The target is a DUF5615 domain-containing protein from bacteria.

Target sequence: MALLYTNENFPQPAVLELRRLGHDVLTTHGAGNSNASISDLEVVQFAHAQNRVVVTLNRRDFIKIHRSGVPHSGIVVCTVDADYIALAARVDGALADRDLSGELVRVSRGSSRPSSAPNAVGVVSSD

Starting minibinder sequence: DEYIEEFKEDLEYAMRIYYELKREGELTEEEYEFFSRYFRDQRRRYGDLFDERYREVLRRLRAQ

The predicted pose of the binder on its target:
């Protein structure tokens, strides 16, 4: 169980799967923060104020924020993955029931077609 | 720069899926909205680098 905050690009089906896996997911939309009115830095600061891990597809910009030394409660940067179940499973694995404060974790699509195939770290069981 | 290579790979991946679905007539409204939003946001963030890479991948897809 982790507290998560997703930015505007994160796919809704993956949000739903993360919630099904037991995570508390707040989206940019659900927080009342539209993409047009909130910067990536504000995303990180808002998430940190609520002890939430940021989960995002926008790797470069969030890595830059992390390297700048801005305090945060964890950042997970993902590659695009059309398999939303696998994407959510890899994020779940990266969280690993641990405190990610100050850490940036990279999640990449592993195989090209994993309906339930494992990634490099471990296993997300098929349904 | 490692961010640039990751971006280039991500963009190509997204484009290959999008154009495959479009060619097959399998592109749903939800998929169209996701890919459109994704491409628009990446273009805003990467500017000319997005435009250059997008054209490069398009040429590769058309040559297949």
């Amino acid at each position: 169980m982790a507290l998560l905050y997703t930015n505007e690009n994160f796919p809704q089906p993956a949000v739903l799967e993360l919630r099904r896996l037991g995570h508390d997911v707040l989206t940019t939309h659900g927080a009342g923060n539209s993409n047009a009115s909130i910067s990536d830095l504000e995303v990180v600061q808002f998430a940190h104020a609520q002890n939430r891990v940021v989960v995002t597809l926008n790797r470069r910009d969030f890595i830059k924020i992390h390297r700048s030394g801005v305090p945060h409660s964890g950042i997970v940067v993902c590659t695009v993955d059309a398999d939303y179940i696998a994407l959510a499973a890899r994020v779940d694995g990266a969280l690993a029931d641990r405190d990610l404060s100050g850490e940036l974790v990279r999640v990449s699509r592993g195989s090209s077609r994993p309906s339930s195939a494992p990634n490099a770290v471990g296993v997300v069981s098929s349904d | 720069d490692e961010y640039i290579e990751e971006f280039k790979e991500d963009l190509e991946y997204a484009m290959r899926i999008y154009y495959e679905l479009k060619r097959e007539g399998e592109l749903t409204e939800e998929e169209y909205e996701f890919f459109s939003r994704y491409f628009r946001d990446q273009r805003r963030r990467y500017g000319d680098l997005f435009d250059e890479r997008y054209r490069e991948v398009l040429r590769r897809l058309r040559a297949q």

Every structure here is computed rather than measured, as is every verdict on whether a substitution strengthens binding, weakens it or leaves it alone.

## Variant 1: D10M

D10M replaces an aspartate in the binder's first helix with a flexible, nonpolar methionine. The starting design, our first parent, has no reliable placement on the target, so Asp10 has no contacts to report. Predicted binding is weaker, and the substitution is dropped. The variant cannot be placed reliably either, which leaves the decline unexplained.

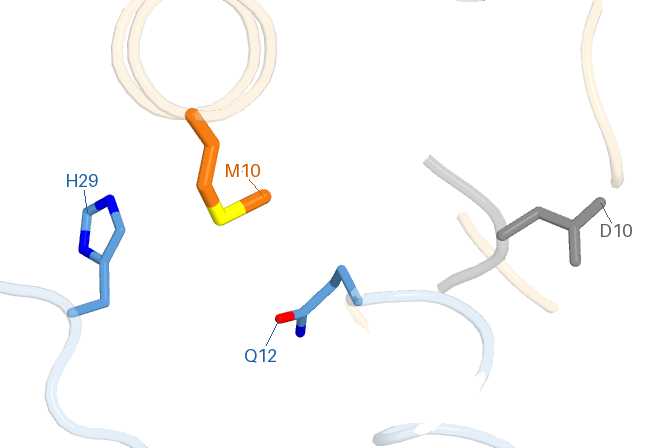
D10M near target Gln12 and His29, with the old binder overlaid on the new pose; the old side chain is gray, the new one orange and target residues blue. Only one of the repeated predictions is pictured each time, with dashes for its possible hydrogen bonds; only those that persist from model to model count as bonds in the text.

## Variant 2: D10H and Y46K

Binder Asp10 now becomes histidine, while Tyr46 in the second helix becomes lysine. Neither original residue has an identifiable partner. The pair is expected to hurt. The binding mode remains uncertain, and the cost cannot be assigned to either substitution alone.

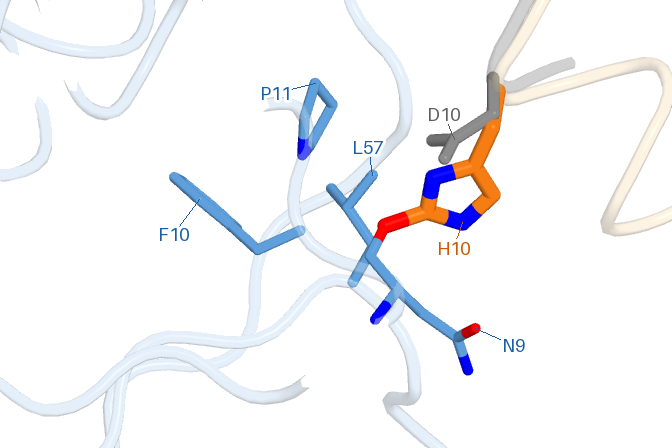
D10H with target Asn9, Phe10, Pro11 and Leu57, the old binder overlaid on the new pose.

## Variant 3: Y3R and E9I

In the binder's first helix, Tyr3 trades its ring for a positively charged arginine, and Glu9 trades its acid for a nonpolar isoleucine. Their contacts in the parent are unknown. The predicted effect is negative, so neither is kept. There is still no dependable interface from which to read a cause.

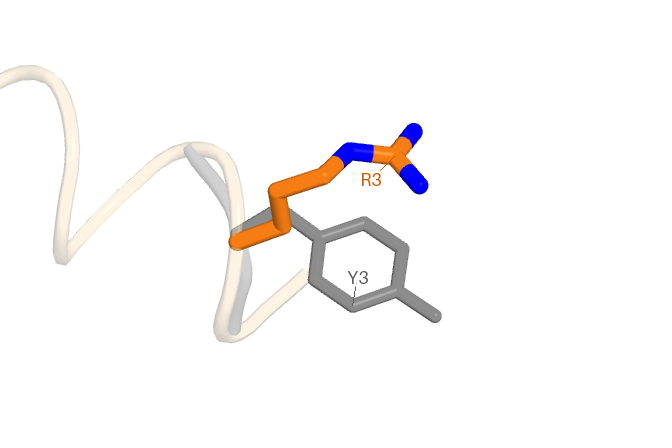
Y3R, with the old binder overlaid on the new pose and no target residue near enough to draw.

## Variant 4: D10A

D10A trims binder Asp10, whose partners remain undefined, to a methyl group. Predicted binding comes out weaker than the parent's. Alanine generally suits a helix better than aspartate does, but that is apparently no remedy here, and the binder again finds no clear place on the target.

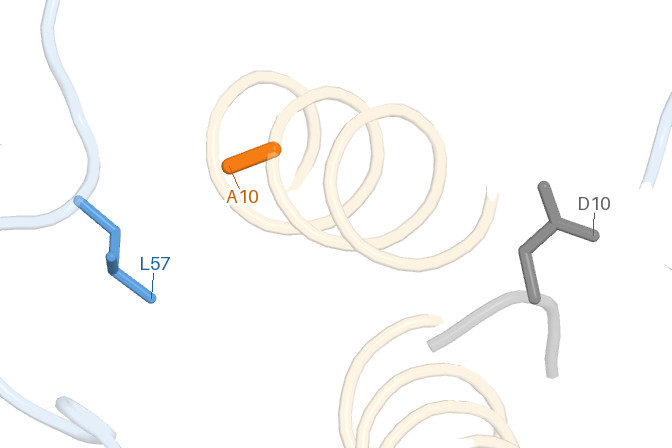
D10A beside target Leu57, with the old binder overlaid on the new pose.

## Variant 5: R53H

Arg53, in the binder's third helix and without established contacts, becomes the shorter, mostly neutral histidine. Predicted binding is essentially unchanged, and the starting design remains the parent. With the placement still unresolved, this says little about what the position needs.

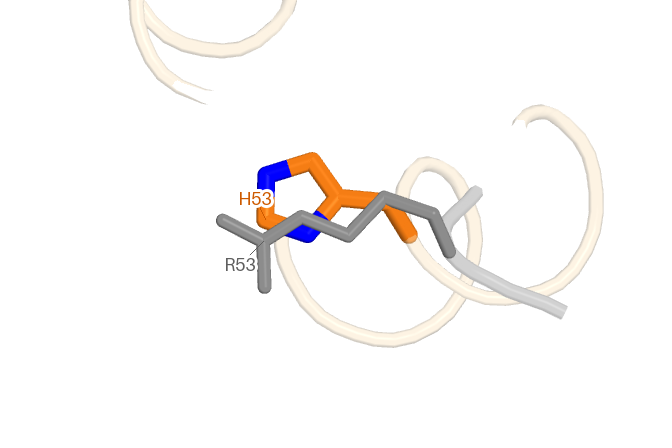
R53H, with no target residue close enough to show.

## Variant 6: Y3F

Y3F removes only the hydroxyl from Tyr3, a first-helix binder residue with no assignable partners. This substitution is expected to help, and the variant becomes the parent.

The binder now has a credible position on the target, with Phe3 resting against target Arg60 and Ile63. Isoleucine and the hydrocarbon stem of arginine both offer nonpolar surface, which may suit a plain aromatic ring better than one whose hydroxyl needs water or a hydrogen-bond partner.

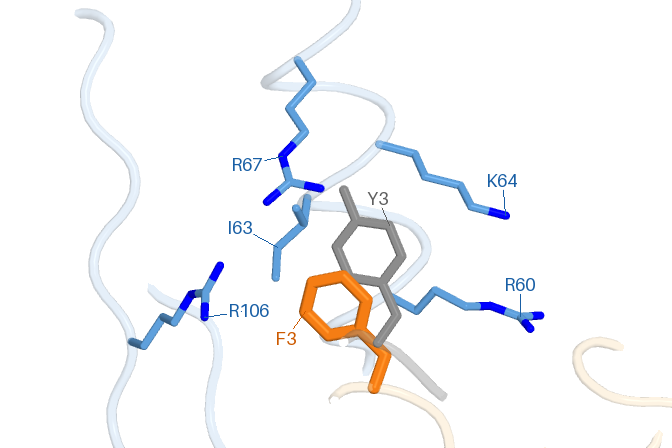
Y3F among target Arg60, Ile63, Lys64, Arg67 and Arg106.

## Variant 7: R16L

Further along the first helix, binder Arg16 makes no lasting contact with the target. R16L swaps it for a nonpolar leucine. The predicted effect is neutral, and the parent stays as it is. Leu16 does reach target Ser115, but a small polar residue probably offers little for a leucine to bury itself against.

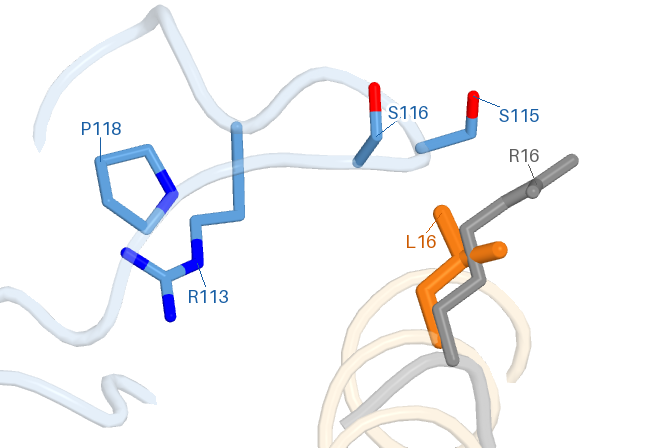
R16L near target Arg113, Ser115, Ser116 and Pro118.

## Variant 8: I17K

Ile17, also in the binder's first helix, lies against Ala82 in a target loop. I17K gives it a longer, positively charged side chain. Predicted binding is stronger, and Lys17 is carried forward.

The lysine keeps the Ala82 contact, presumably through its hydrocarbon stem. Elsewhere, binder Tyr38 gains contact with target Leu57, while binder Asp10 loses a hydrogen bond to the backbone of target Val80. Since the lysine forms no salt bridge with the target, the benefit may come from a small shift in how the binder sits.

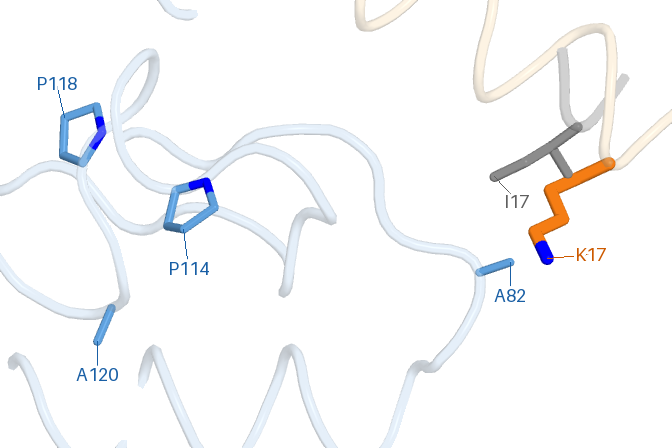
I17K with target Ala82, Pro114, Pro118 and Ala120.

## Variant 9: D10E

In this parent, binder Asp10 touches target Thr79 and Val80 and forms a salt bridge with target Arg109. D10E keeps the charge and adds one methylene group. The predicted effect is strongly negative, so Asp10 stays. The binder no longer has a well-defined position, suggesting that this particular parent cannot readily accommodate the extra length.

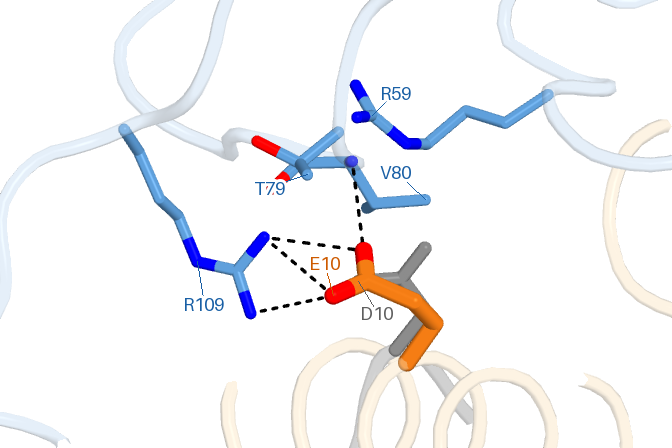
D10E among target Arg59, Thr79, Val80 and Arg109.

## Variant 10: F35Y

F35Y adds a hydroxyl to Phe35, a residue in the binder's second helix with no persistent target contact. Predicted binding is much weaker, and the substitution is set aside. The placement of the whole binder becomes uncertain. Direct contacts do not explain this, though the hydroxyl might disturb how this parent's helices fit together.

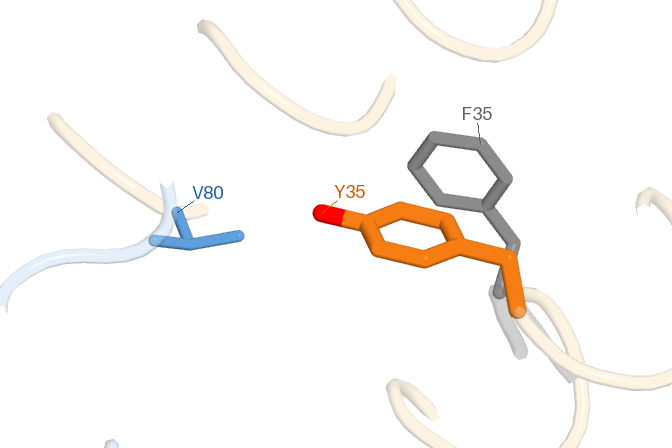
F35Y near target Val80, with the variant overlaid on the parent's pose.

## Variant 11: Y46M

Tyr46, in the binder's second helix, leans on Arg60 in a target helix. Y46M replaces its ring with a flexible, sulfur-containing chain. This is expected to hurt considerably, and Tyr46 is retained. No trustworthy binding mode remains. A flat aromatic face can lie along an arginine side chain, and methionine may be a poor stand-in for that surface.

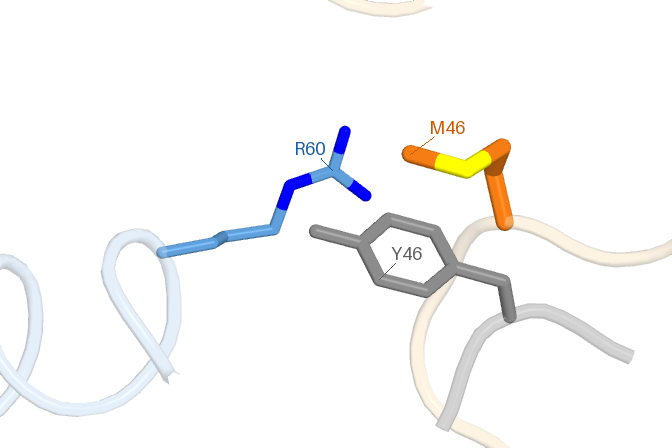
Y46M beside target Arg60.

## Variant 12: E6Q

Glu6, in the binder's first helix, forms salt bridges with target Arg59 and Arg106. E6Q nearly preserves its shape while removing its charge. Predicted binding is far weaker, and the parent stands. The variant cannot be positioned with any certainty. Because glutamine and glutamate are so close in size, the likeliest explanation is that these arginines need a negative partner.

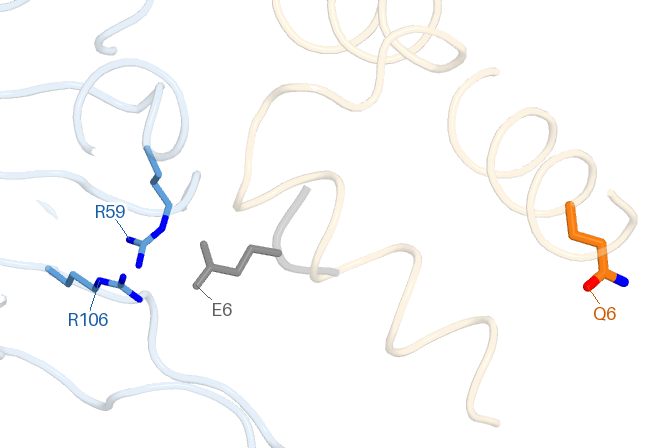
E6Q with target Arg59 and Arg106, the variant overlaid on the parent's pose.

## Variant 13: E6P and R37K

Binder Glu6, the partner of target Arg59 and Arg106, becomes proline. In the second helix, binder Arg37, which only grazes target Glu8, Asn9 and His29, becomes lysine. Together they have a large negative predicted effect and are discarded.

The modelled interface becomes unreliable. Proline removes the charge and tends to break helices, making it the natural suspect, although a contribution from R37K cannot be excluded.

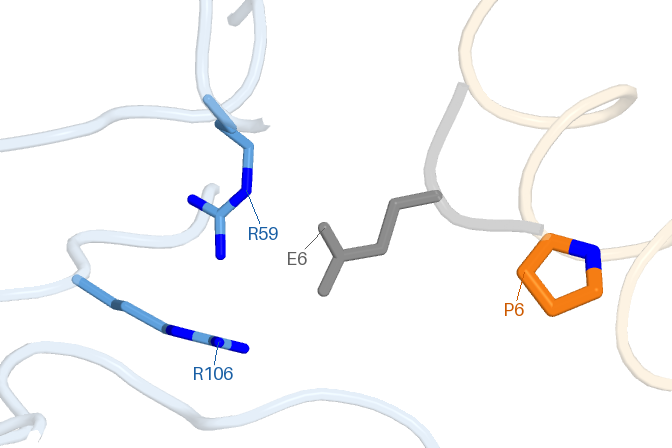
E6P with target Arg59 and Arg106, the variant overlaid on the parent's pose.

## Variant 14: E30V and E31D

Neighboring glutamates in the binder's second helix change together. Glu30, which brushes target Gln12 and Pro13, becomes valine, and Glu31, which has no consistent partner, becomes aspartate. Predicted binding is much stronger, and both substitutions enter the parent.

Val30 sits against target Pro13, a sensible nonpolar match, and Asp31 hydrogen-bonds to target Tyr84. Binder Phe34 also gains contact with Tyr84. Over in the first helix, binder Ala14 meets target Val80, and binder Asp10 recovers its hydrogen bond to the Val80 backbone. The pair seems to seat both helices better, though the credit cannot be divided between the substitutions.

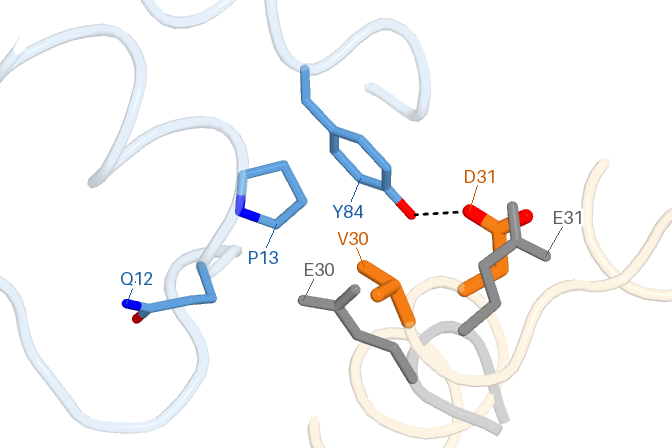
E30V and E31D with target Gln12, Pro13 and Tyr84.

## Variant 15: Y13P

Y13P puts proline in the binder's first helix. The original Tyr13 lies against target Val80, Asp81, Ala82 and Arg109, and hydrogen-bonds to Asp81 and the backbone of Ala82. The substitution is expected to hurt badly and is not kept.

The binder loses its defined placement. Proline cannot reproduce the tyrosine's reach or hydrogen bonds, and it may also kink the helix that carries several other interface residues.

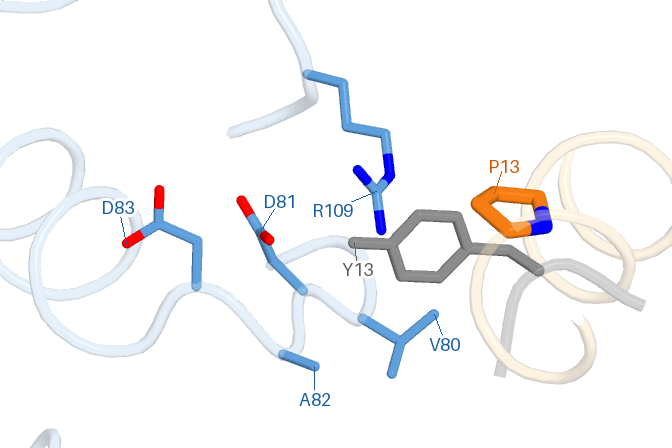
Y13P with target Val80, Asp81, Ala82, Asp83 and Arg109.

## Variant 16: E6W and D31M

Binder Glu6, which now lies along target Arg59 and forms a salt bridge with it, becomes tryptophan. Binder Asp31, the hydrogen-bond partner of target Tyr84, becomes methionine. Predicted binding ends up far weaker, so both acids stay.

Trp6 touches target Arg59, Ile63 and Arg106 but cannot form a salt bridge, and Met31 finds no stable contact. Binder Asp10 also loses its contact with target Thr79 and its hydrogen bond to the Val80 backbone. Added nonpolar bulk apparently fails to repay the lost polar interactions, though either substitution could be the main cause.

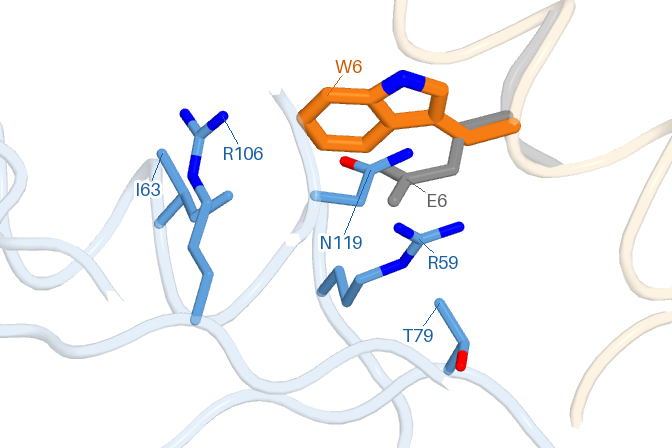
E6W among target Arg59, Ile63, Thr79, Arg106 and Asn119.

## Variant 17: D10E and F35Y

D10E lengthens binder Asp10, which touches target Thr79 and Val80, hydrogen-bonds to the Val80 backbone and forms a salt bridge with Arg109. F35Y adds a hydroxyl to binder Phe35, now in glancing contact with target Ala82 and Tyr84. The predicted effect is positive, and the variant becomes the parent.

Glu10 keeps the Thr79 contact, the backbone hydrogen bond and the salt bridge, but no longer nestles against Val80. Tyr35 still only skims Ala82 and Tyr84. Binder Tyr13 loses its hydrogen bond to target Asp81 and its packing against Ala82, and binder Ala14 loses touch with Val80.

These contacts do not explain the gain. Each substitution alone was expected to hurt greatly in an earlier parent, so context matters. Perhaps Val30 and Asp31 now steady the binder enough to accommodate them, or perhaps the two compensate for each other.

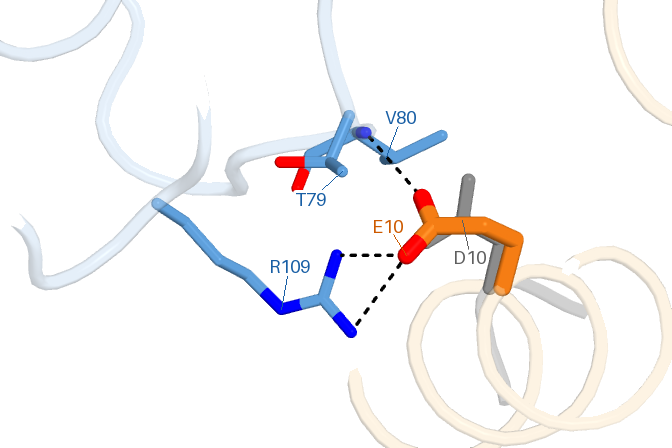
D10E with target Thr79, Val80 and Arg109.

## Variant 18: F34Y and R45Y

Two residues in the binder's second helix become tyrosine. Phe34 fits against target Pro11, Leu57, Val80 and Tyr84. Arg45 forms salt bridges with target Asp40 and Asp61, touches Asn58 and makes a backbone hydrogen bond to Arg60. The pair is expected to hurt substantially, and the parent is retained.

Tyr34 keeps the ring's contacts and adds a hydrogen bond to the backbone of target Asp81. Tyr45 keeps the Asn58 and Arg60 interactions and adds a hydrogen bond to Asn58, but the salt bridges disappear. Binder Glu10 and Ala14 gain packing against target Val80, while binder Tyr38 loses target Leu57, and binder Asp41 loses its packing against target Asn9 and its hydrogen bond to Asn58.

Lost charge pairing is a plausible cause, but so is a hydroxyl entering a largely nonpolar patch. This variant cannot tell them apart.

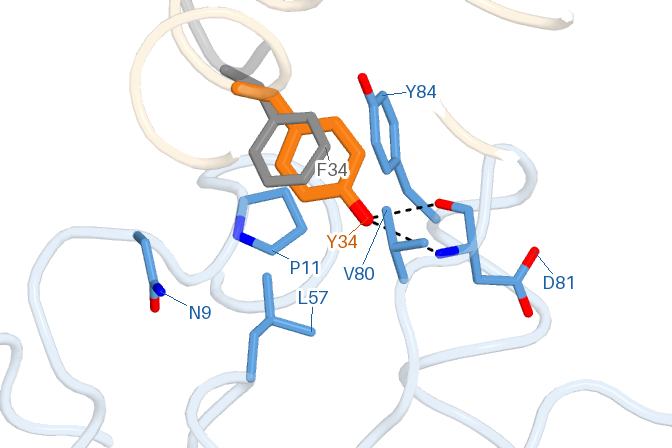
F34Y among target Asn9, Pro11, Leu57, Val80, Asp81 and Tyr84.

## The resulting design

The best design is variant 17, which carries Y3F, D10E, I17K, E30V, E31D and F35Y. Its predicted binding is much stronger than the starting design's, and its modelled interface is well defined.

Final sequence: DEFIEEFKEELEYAMRKYYELKREGELTEVDYEFYSRYFRDQRRRYGDLFDERYREVLRRLRAQ

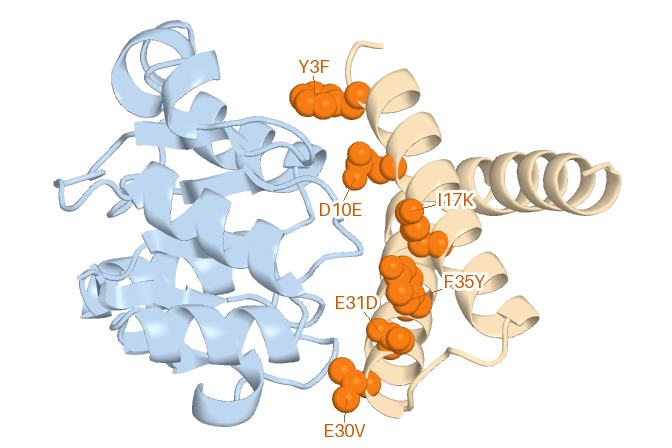
The whole final complex, with the target in pale blue, the binder in pale orange and side chains that differ from the start as orange spheres.

## What this target wants from a binder

The predictions favor two helices that match the target's charges locally. On the first, binder Glu6 pairs with target Arg59 and binder Glu10 with target Arg109, while the nearby binder Glu2 pairs with target Arg67. On the second, binder Arg45 meets target Asp40 and Asp61. The case for a charge is clearest at position 6, where even glutamine is strongly disfavored. At position 10, the preferred length of the acid seems to depend on the rest of the sequence.

They also favor aromatic and nonpolar side chains around these salt bridges. Binder Phe3 and Tyr46 both meet target Arg60, with phenylalanine preferred to tyrosine at position 3 and tyrosine to methionine at 46. Binder Phe34 and Tyr38 cover target Leu57 and Val80. Binder Tyr13 follows the target loop from Val80 to Ala82, where lysine is preferred to isoleucine at binder position 17. Binder Val30 and Asp31 are favored as a pair, facing target Pro13 and Tyr84. Binder Asp41 and Gln42 add hydrogen bonds to target Asn58, though neither was varied.

The predictions argue against proline in the first helix and against trading salt bridges for bulk, even when new contacts appear. They also caution against assuming that a conservative substitution is safe, since a single hydroxyl or methylene can change predicted binding sharply and needs judging afresh in each parent.